The target is a DUF1653 domain-containing protein from Dielma fastidiosa, or possibly one domain of it.

Target sequence: MKMMKIKQGDYVNGSKVEDIKEIDSEPHYLVAYFDWGAKKPQSRWLPEHLVTSYVSAEDFEKVKMVVKE

Starting antibody Fv: VH: QVQLVQSGAEVRKPGASVKVSCKASGDTFSDDVISWVRQAPGQGLEWMGSITIFLGTAAYAQKFQGRVTITADESTSTAYMELSSLRSEDTAIYYCARSPVDIPREDSWGKGTLVTVSS VL: DIQMTQSPSTLSASIGDRVTITCRASEGIRKGLAWYQQKPGKAPKLLIYKASTLQSGAPSRFSGSGSGTDFTLTISSLQPDDFATYYCQQLYRPPFTFGGGTKLEIK

Modelled complex:
């Protein structure tokens, strides 16, 4: 794979990646989200082919600093 | 077993918009990816886009980017597809289809919604 | 975008025949391929996913094979219910494109 490698702590689809595993040679990302029905945080595995946006942990911190100012 | 019930046939003039609904039965909507696939008369199947329900995030085919919006409402187990700036070539049957998040396969399909665009 | 090329576009066959339909991806999609059957006036129906896994309720005479770029759908002994149009779809990377279809007709 020659493209950017998504890492734990990065963000996919607006959610933080907590863990990574491979199933059938496809990366899966454990993403944290808020389950409004159960009114609690949840984590769920998201396969890479459903990723629609990506922000590295480093780039996310840069955005946070700009917004605070 | 998921069943998908789509809204009824629509007639529109060029330049208008249409919004089609797709209601899923059962308790597993948050586990679903809902896709929208259209078929013009005598033509093949064309993927338009999909939404990953538990995140509310959508992907779109480049051809429809800017004209299509796919959304979902978990409280009613309903997905929506809105297509704007309609042209006569948008006349087609619009299907919704469901895949589980974990293993991609469109294993349930709505019966389709005919959208006719004519002046 | 990954293009899916189906062949043949039309196939004539007799009941009892072994039928093979092919689908070729413009780039490798591993086993991220599904096969669908569509009859006139009806929605598509899933037959095969992950290239070779038979969907629950699909007849066992249907089988799929392939990986990477070249895929086949096989009907081992054609039945009257099998006359339909068949589509492949790649589900490896969006946009999740379909092949052009293969219309299977009675000879």
């Amino acid at each position: 794979m020659k493209m950017m490698k998504i890492k734990q702590g990065d963000y996919v689809n607006g959610s933080k990646v907590e863990d990574i595993k491979e199933i059938d040679s496809e990366p899966h990302y454990l993403v944290a989200y808020f389950d409004w029905g159960a009114k609690k945080p949840q984590s769920r595995w998201l396969p890479e082919h459903l990723v629609t946006s990506y922000v590295s942990a480093e780039d996310f911190e840069k955005v946070k600093m700009v917004v605070k100012e | 077993q998921v069943q998908l019930v789509q809204s009824g046939a629509e007639v529109r003039k060029p330049g208008a918009s249409v919004k089609v609904s797709c209601k899923a039965s059962g308790d597993t909507f948050s586990d679903d990816v809902i896709s929208w696939v259209r078929q013009a008369p005598g033509q093949g199947l064309e993927w338009m886009g999909s939404i990953t329900i538990f995140l509310g995030t959508a992907a779109y085919a480049q051809k429809f980017q800017g004209r299509v919006t796919i959304t979902a409402d978990e409280s009613t187990s309903t997905a929506y597809m809105e297509l704007s700036s309609l042209r006569s070539e948008d006349t087609a049957i619009y299907y919704c289809a469901r895949s589980p998040v974990d293993i991609p396969r469109e294993d349930s399909w709505g019966k389709g919604t005919l959208v006719t665009v004519s002046s | 975008d990954i293009q899916m090329t189906q062949s043949p576009s039309t196939l004539s066959a007799s009941i009892g025949d072994r039928v093979t339909i092919t689908c070729r991806a413009s780039e490798g999609i591993r086993k991220g391929l599904a096969w669908y059957q569509q009859k006139p006036g009806k929605a598509p129906k899933l037959l095969i996913y992950k290239a070779s896994t038979l969907q629950s309720g699909a007849p066992s005479r249907f089988s799929g094979s392939g990986s990477g770029t070249d895929f086949t759908l096989t009907i081992s002994s054609l039945q009257p219910d099998d006359f339909a149009t068949y589509y492949c779809q790649q589900l490896y990377r969006p946009p999740f494109t379909f092949g052009g279809g293969t219309k299977l007709e009675i000879k």

The site combined strand residues V31, Y33, R44, L46 and P47 with helical H49 and L50 and loop residue N13. Antibody residues are marked HC (heavy chain) or LC (light chain) and numbered sequentially along each chain; unmarked residues are the target's. All structures and binding outcomes were computed predictions, never assay measurements. Each round altered the best design so far, the template.

## Round 1: HC 57, LC 96

HC T57→P replaced a hydrogen-bond partner of N13, and LC F96→S removed a ring lying against H49. The variant ranked far worse, with no reliable placement on the target. Proline lacks threonine's hydroxyl and serine offers little packing surface, so either may have contributed.

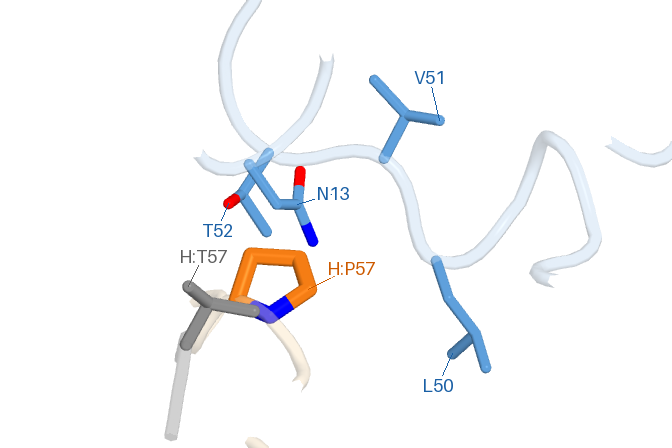
HC T57→P laid onto the template's pose near N13 and L50, with the old side chain gray, the new orange and target residues blue. The close-ups each come from a single predicted structure, whose polar contacts are dashed; only those that persist from model to model count as bonds in the text.

## Round 2: HC 53, 55, 57

CDR-H2 received HC I53→P, HC L55→F and HC T57→V. The isoleucine had no steady contact, the leucine touched N13, V31, Y33 and L46, and the threonine bonded to N13. This ranked far worse, and the pose became uncertain. Backbone strain, crowding and the missing hydroxyl were all plausible causes.

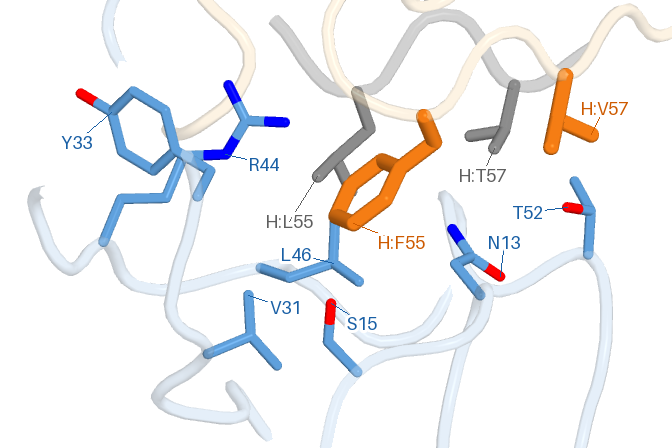
HC L55→F and HC T57→V with N13, V31, Y33 and L46.

## Round 3: HC 30, 102

HC S30→G changed a residue whose backbone bonded to R44, and HC D102→F one with no lasting contact. The design ranked worse. Glycine kept the bond and phenylalanine reached H28, W45 and P47, so the contacts did not explain the decline.

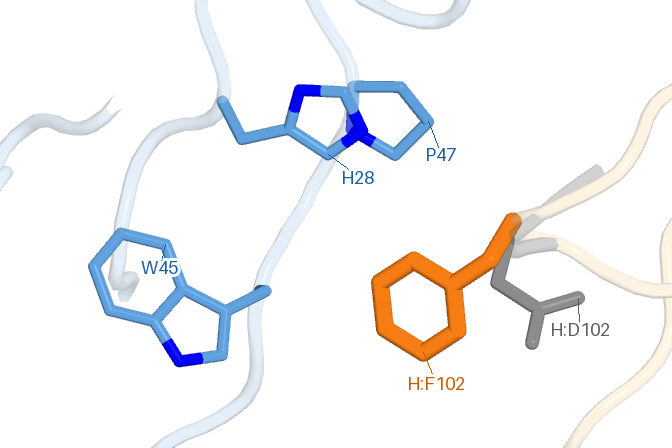
HC D102→F with H28, W45 and P47.

## Round 4: HC 31, 54

HC D31→S removed R44's salt-bridge partner, while HC F54→L replaced a ring nestled among V31, Y33, R44 and L46. The pair ranked far worse, without a dependable pose. Losing both charge and aromatic surface around R44 probably undermined an anchor.

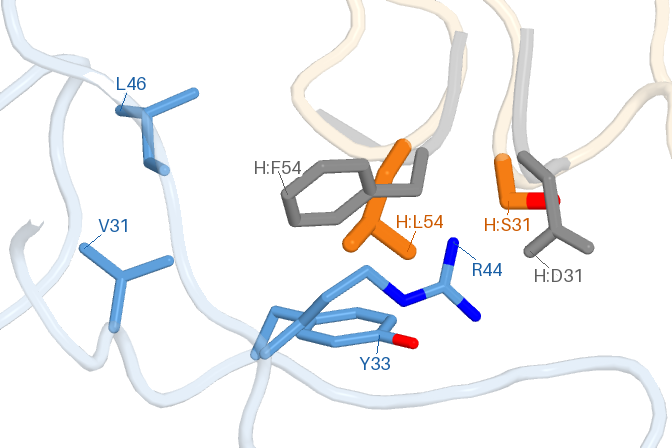
HC F54→L and HC D31→S laid onto the template's pose near Y33, R44 and L46.

## Round 5: HC 52, LC 32

HC T52→I altered a residue that only grazed L46 and L50, and LC G32→M one without steady contact. This ranked better and became the template. Isoleucine packed against both leucines and methionine against E26 and H49, while HC A59 met the target's T52. The added nonpolar surface apparently outweighed losing the HC T57 bond to N13 and the HC L55 contact with V31.

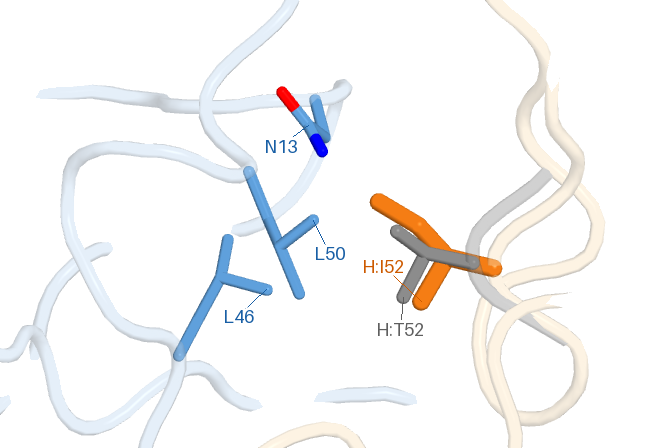
HC T52→I with N13, L46 and L50.

## Round 6: HC 33, LC 96

HC V33→A shortened a side chain resting on L50, and LC F96→L replaced the ring against H49 and L50. The result ranked far worse and could not be placed confidently. Both changes likely left the helix underpacked.

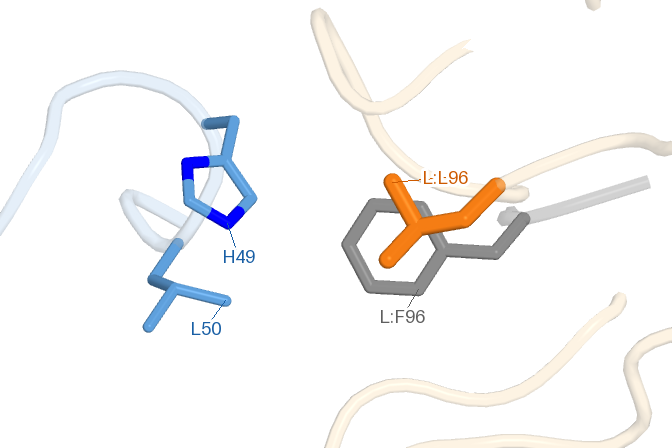
LC F96→L with H49 and L50.

## Round 7: HC 33, 104, LC 93

HC V33→T, HC P104→N and LC R93→S changed residues that, respectively, lay against L50, packed against H49 and brushed H49. Together they ranked worse. Threonine still met L50, but asparagine and serine made no steady contact, and HC F54 lost L46. Small polar groups seemed a poor substitute around this helix.

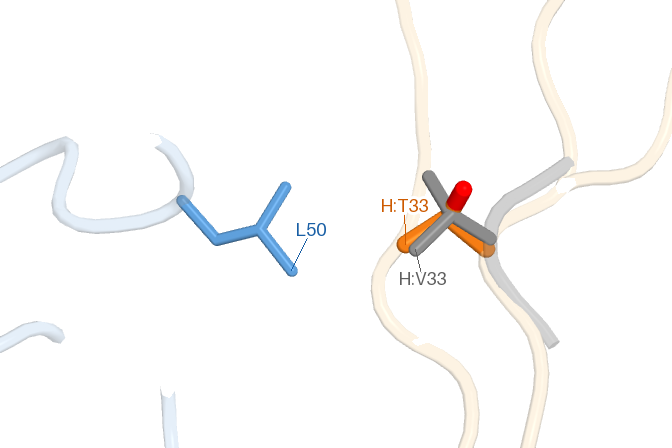
HC V33→T with L50.

## Round 8: HC 55, LC 30, 93

HC L55→F came with LC R30→K and LC R93→N. The leucine had touched N13, Y33 and L46, LC R30 had bonded to the S25 backbone, and LC R93 had skimmed H49. The variant ranked far worse, with no trustworthy pose. As in round 2, phenylalanine may have been too bulky, though it was never tested alone.

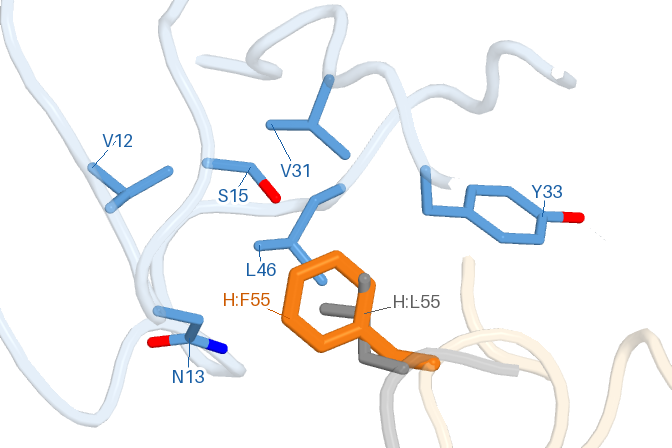
HC L55→F with N13, V31, Y33 and L46.

## Round 9: HC 58, LC 92

HC A58→T and LC Y92→R replaced residues in marginal contact with the target's T52 and H49, respectively. The design ranked better, and both were carried forward. Threonine remained peripheral, but arginine formed a salt bridge with E48, as did LC R30, which left S25. HC L55 regained V31, and HC T57 its bond to N13. Charge pairing with E48 was the likeliest benefit.

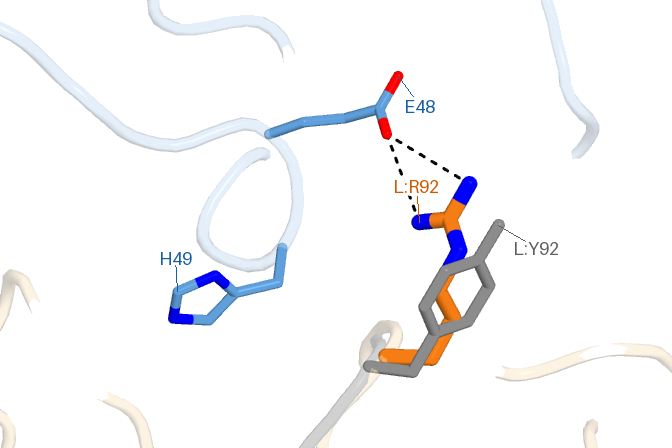
LC Y92→R with E48 and H49.

## Round 10: HC 104, LC 92

HC P104→L replaced the proline against H49, and LC R92→Y reverted the arginine paired with E48. This ranked far worse. Leucine touched H49 and L50, but tyrosine only brushed H49, both E48 salt bridges vanished, and HC F54 and HC L55 lost L46 and V31, respectively. New packing apparently could not offset the lost charge pairing or proline's rigidity.

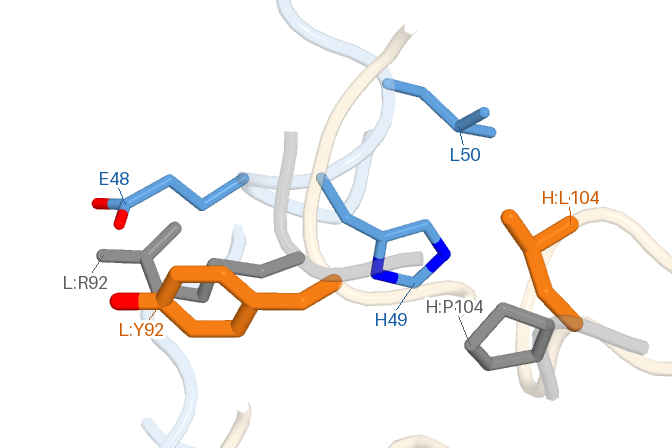
HC P104→L and LC R92→Y with E48, H49 and L50.

## Round 11: HC 33, 52

HC V33→L and HC I52→L changed neighbours of L50. The outcome ranked worse. Both leucines still reached L50, but HC F54 lost L46, suggesting that the altered shapes disturbed nearby packing.

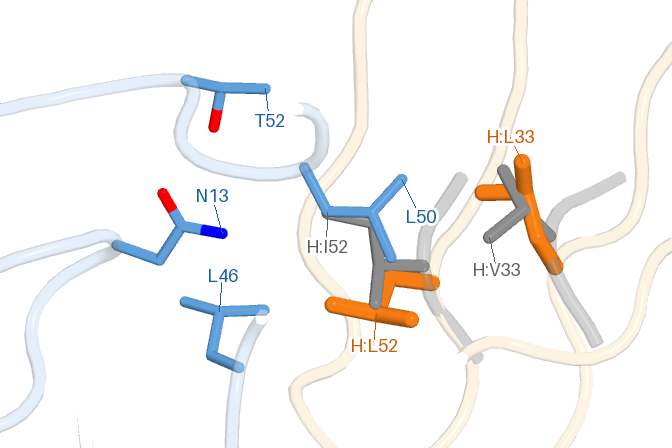
HC I52→L and HC V33→L with L46 and L50.

## Round 12: HC 58, LC 32

HC T58→A and LC M32→G reverted a threonine grazing the target's T52 and a methionine against H49. The reversions ranked worse. Alanine stayed peripheral and glycine made no steady contact. Despite small packing gains on L46 and L50, the HC T57 bond to N13 and HC L55 contact with V31 disappeared. Either reversion could have mattered.

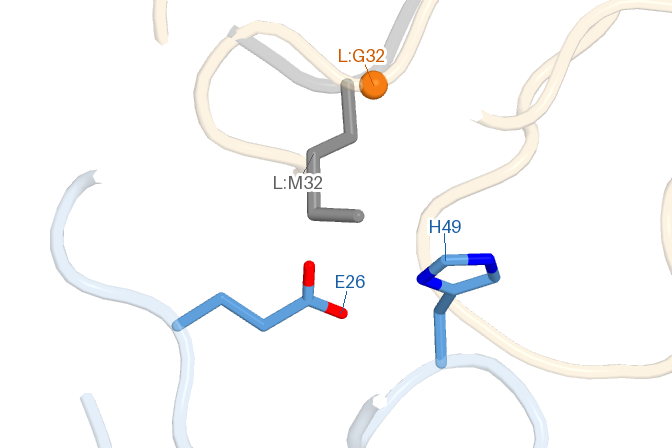
LC M32→G with E26 and H49.

## Round 13: LC 30, 94

LC R30→K changed a salt-bridge partner of E48, and LC P94→I a residue lightly touching H49 and V51. The variant ranked about the same, so the template stood. Lysine bonded to the S25 backbone instead, isoleucine remained marginal, and LC F96 gained L50. With LC R92 present, this salt bridge seemed dispensable.

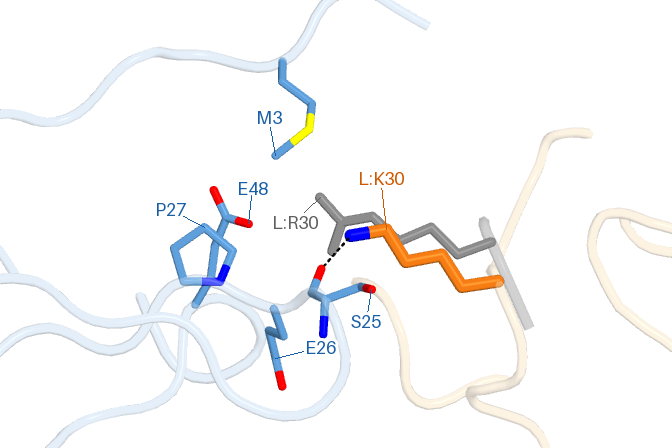
LC R30→K with S25 and E48.

## Round 14: HC 30, 55, LC 30

HC S30→H, HC L55→I and LC R30→K were combined. The serine's backbone had bonded to R44, the leucine had touched N13, V31, Y33 and L46, and the arginine had paired with E48. The combination ranked better and became the template. Histidine packed against and hydrogen-bonded to Y33, isoleucine made only light contacts, lysine bonded to the S25 backbone, and HC D31 added packing against R44. Histidine's polar ring plausibly suited the tyrosine, although its contribution was not isolated.

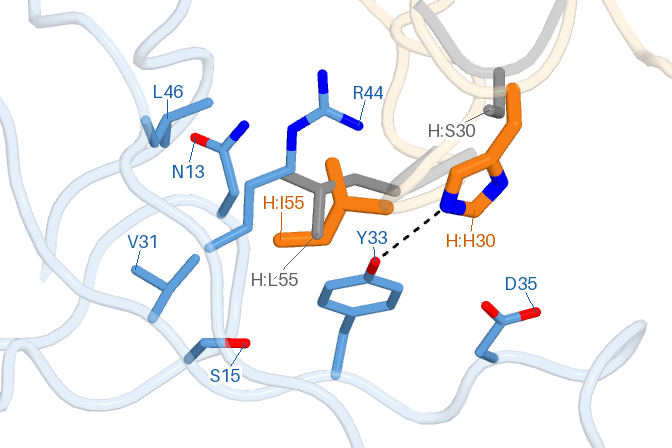
HC L55→I and HC S30→H with N13, V31, Y33 and R44.

## Round 15: HC 58, LC 96

HC T58→S trimmed a residue skimming the target's T52, and LC F96→V replaced the ring on H49. These ranked worse. Serine stayed marginal, while valine, probably too short, lost H49.

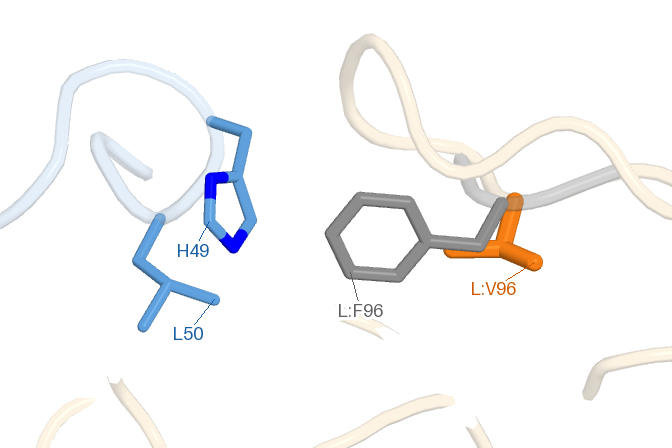
LC F96→V with H49 and L50.

## Round 16: HC 52, 59

HC I52→L and HC A59→T changed residues packed against L50 and the target's T52, respectively. The design ranked far worse. Leucine kept L50, but threonine barely reached its partner. HC F54 lost L46, the HC T57–N13 bond and LC R92–E48 salt bridge broke, and HC E74 approached the like-charged D35. The interface had probably shifted.

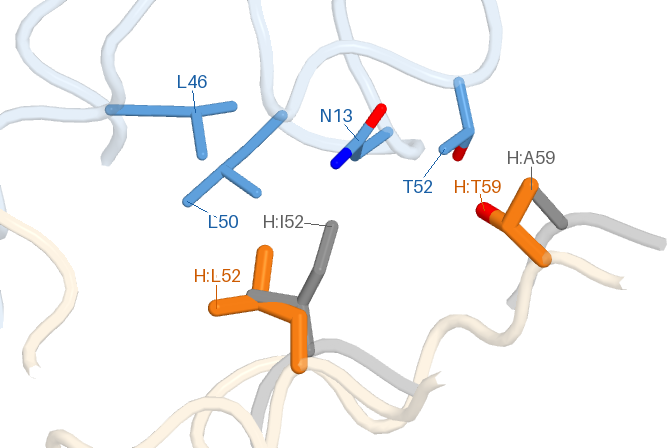
HC I52→L and HC A59→T with L46, L50 and the target's T52.

## What the target wants

The best design came from round 14 and ranked far better than the start, with a confidently predicted interface. It carried HC S30→H, T52→I, L55→I and A58→T, plus LC R30→K, G32→M and Y92→R.

Final sequence: VH: QVQLVQSGAEVRKPGASVKVSCKASGDTFHDDVISWVRQAPGQGLEWMGSIIIFIGTTAYAQKFQGRVTITADESTSTAYMELSSLRSEDTAIYYCARSPVDIPREDSWGKGTLVTVSS VL: DIQMTQSPSTLSASIGDRVTITCRASEGIKKMLAWYQQKPGKAPKLLIYKASTLQSGAPSRFSGSGSGTDFTLTISSLQPDDFATYYCQQLRRPPFTFGGGTKLEIK

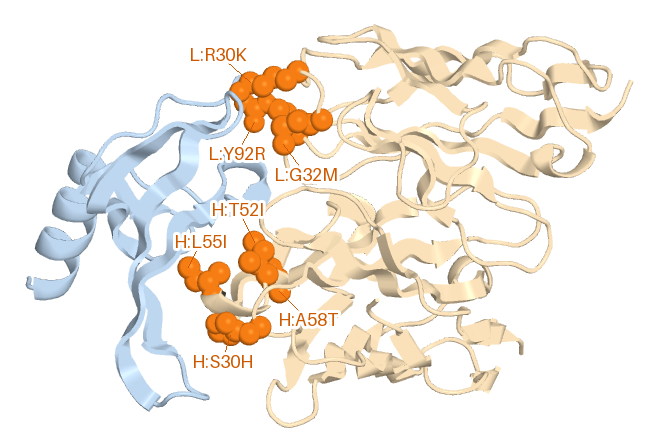
The whole final complex, with the target pale blue, the binder pale orange and changed side chains as orange spheres.

The predictions favored nonpolar cover for the helix: β-branched HC V33 and HC I52 on L50, HC V101 on P47 and L50, and HC P104, LC M32 and aromatic LC F96 on H49. Along the strands, they favored aromatic HC F54 against Y33, R44 and L46, acidic HC D31 opposite R44, and HC H30 on Y33. Around the edge, they favored HC T57's hydroxyl for N13, small HC A59 against the target's T52, and basic LC R92 and LC K50 facing E48 and D24.

Although changes were always tested in combination, the predictions argued against phenylalanine at HC 55, leucine at HC 52, smaller side chains at LC 96, and replacing HC V33 or HC P104. Every confidently placed variant that pulled HC F54 off L46 ranked worse.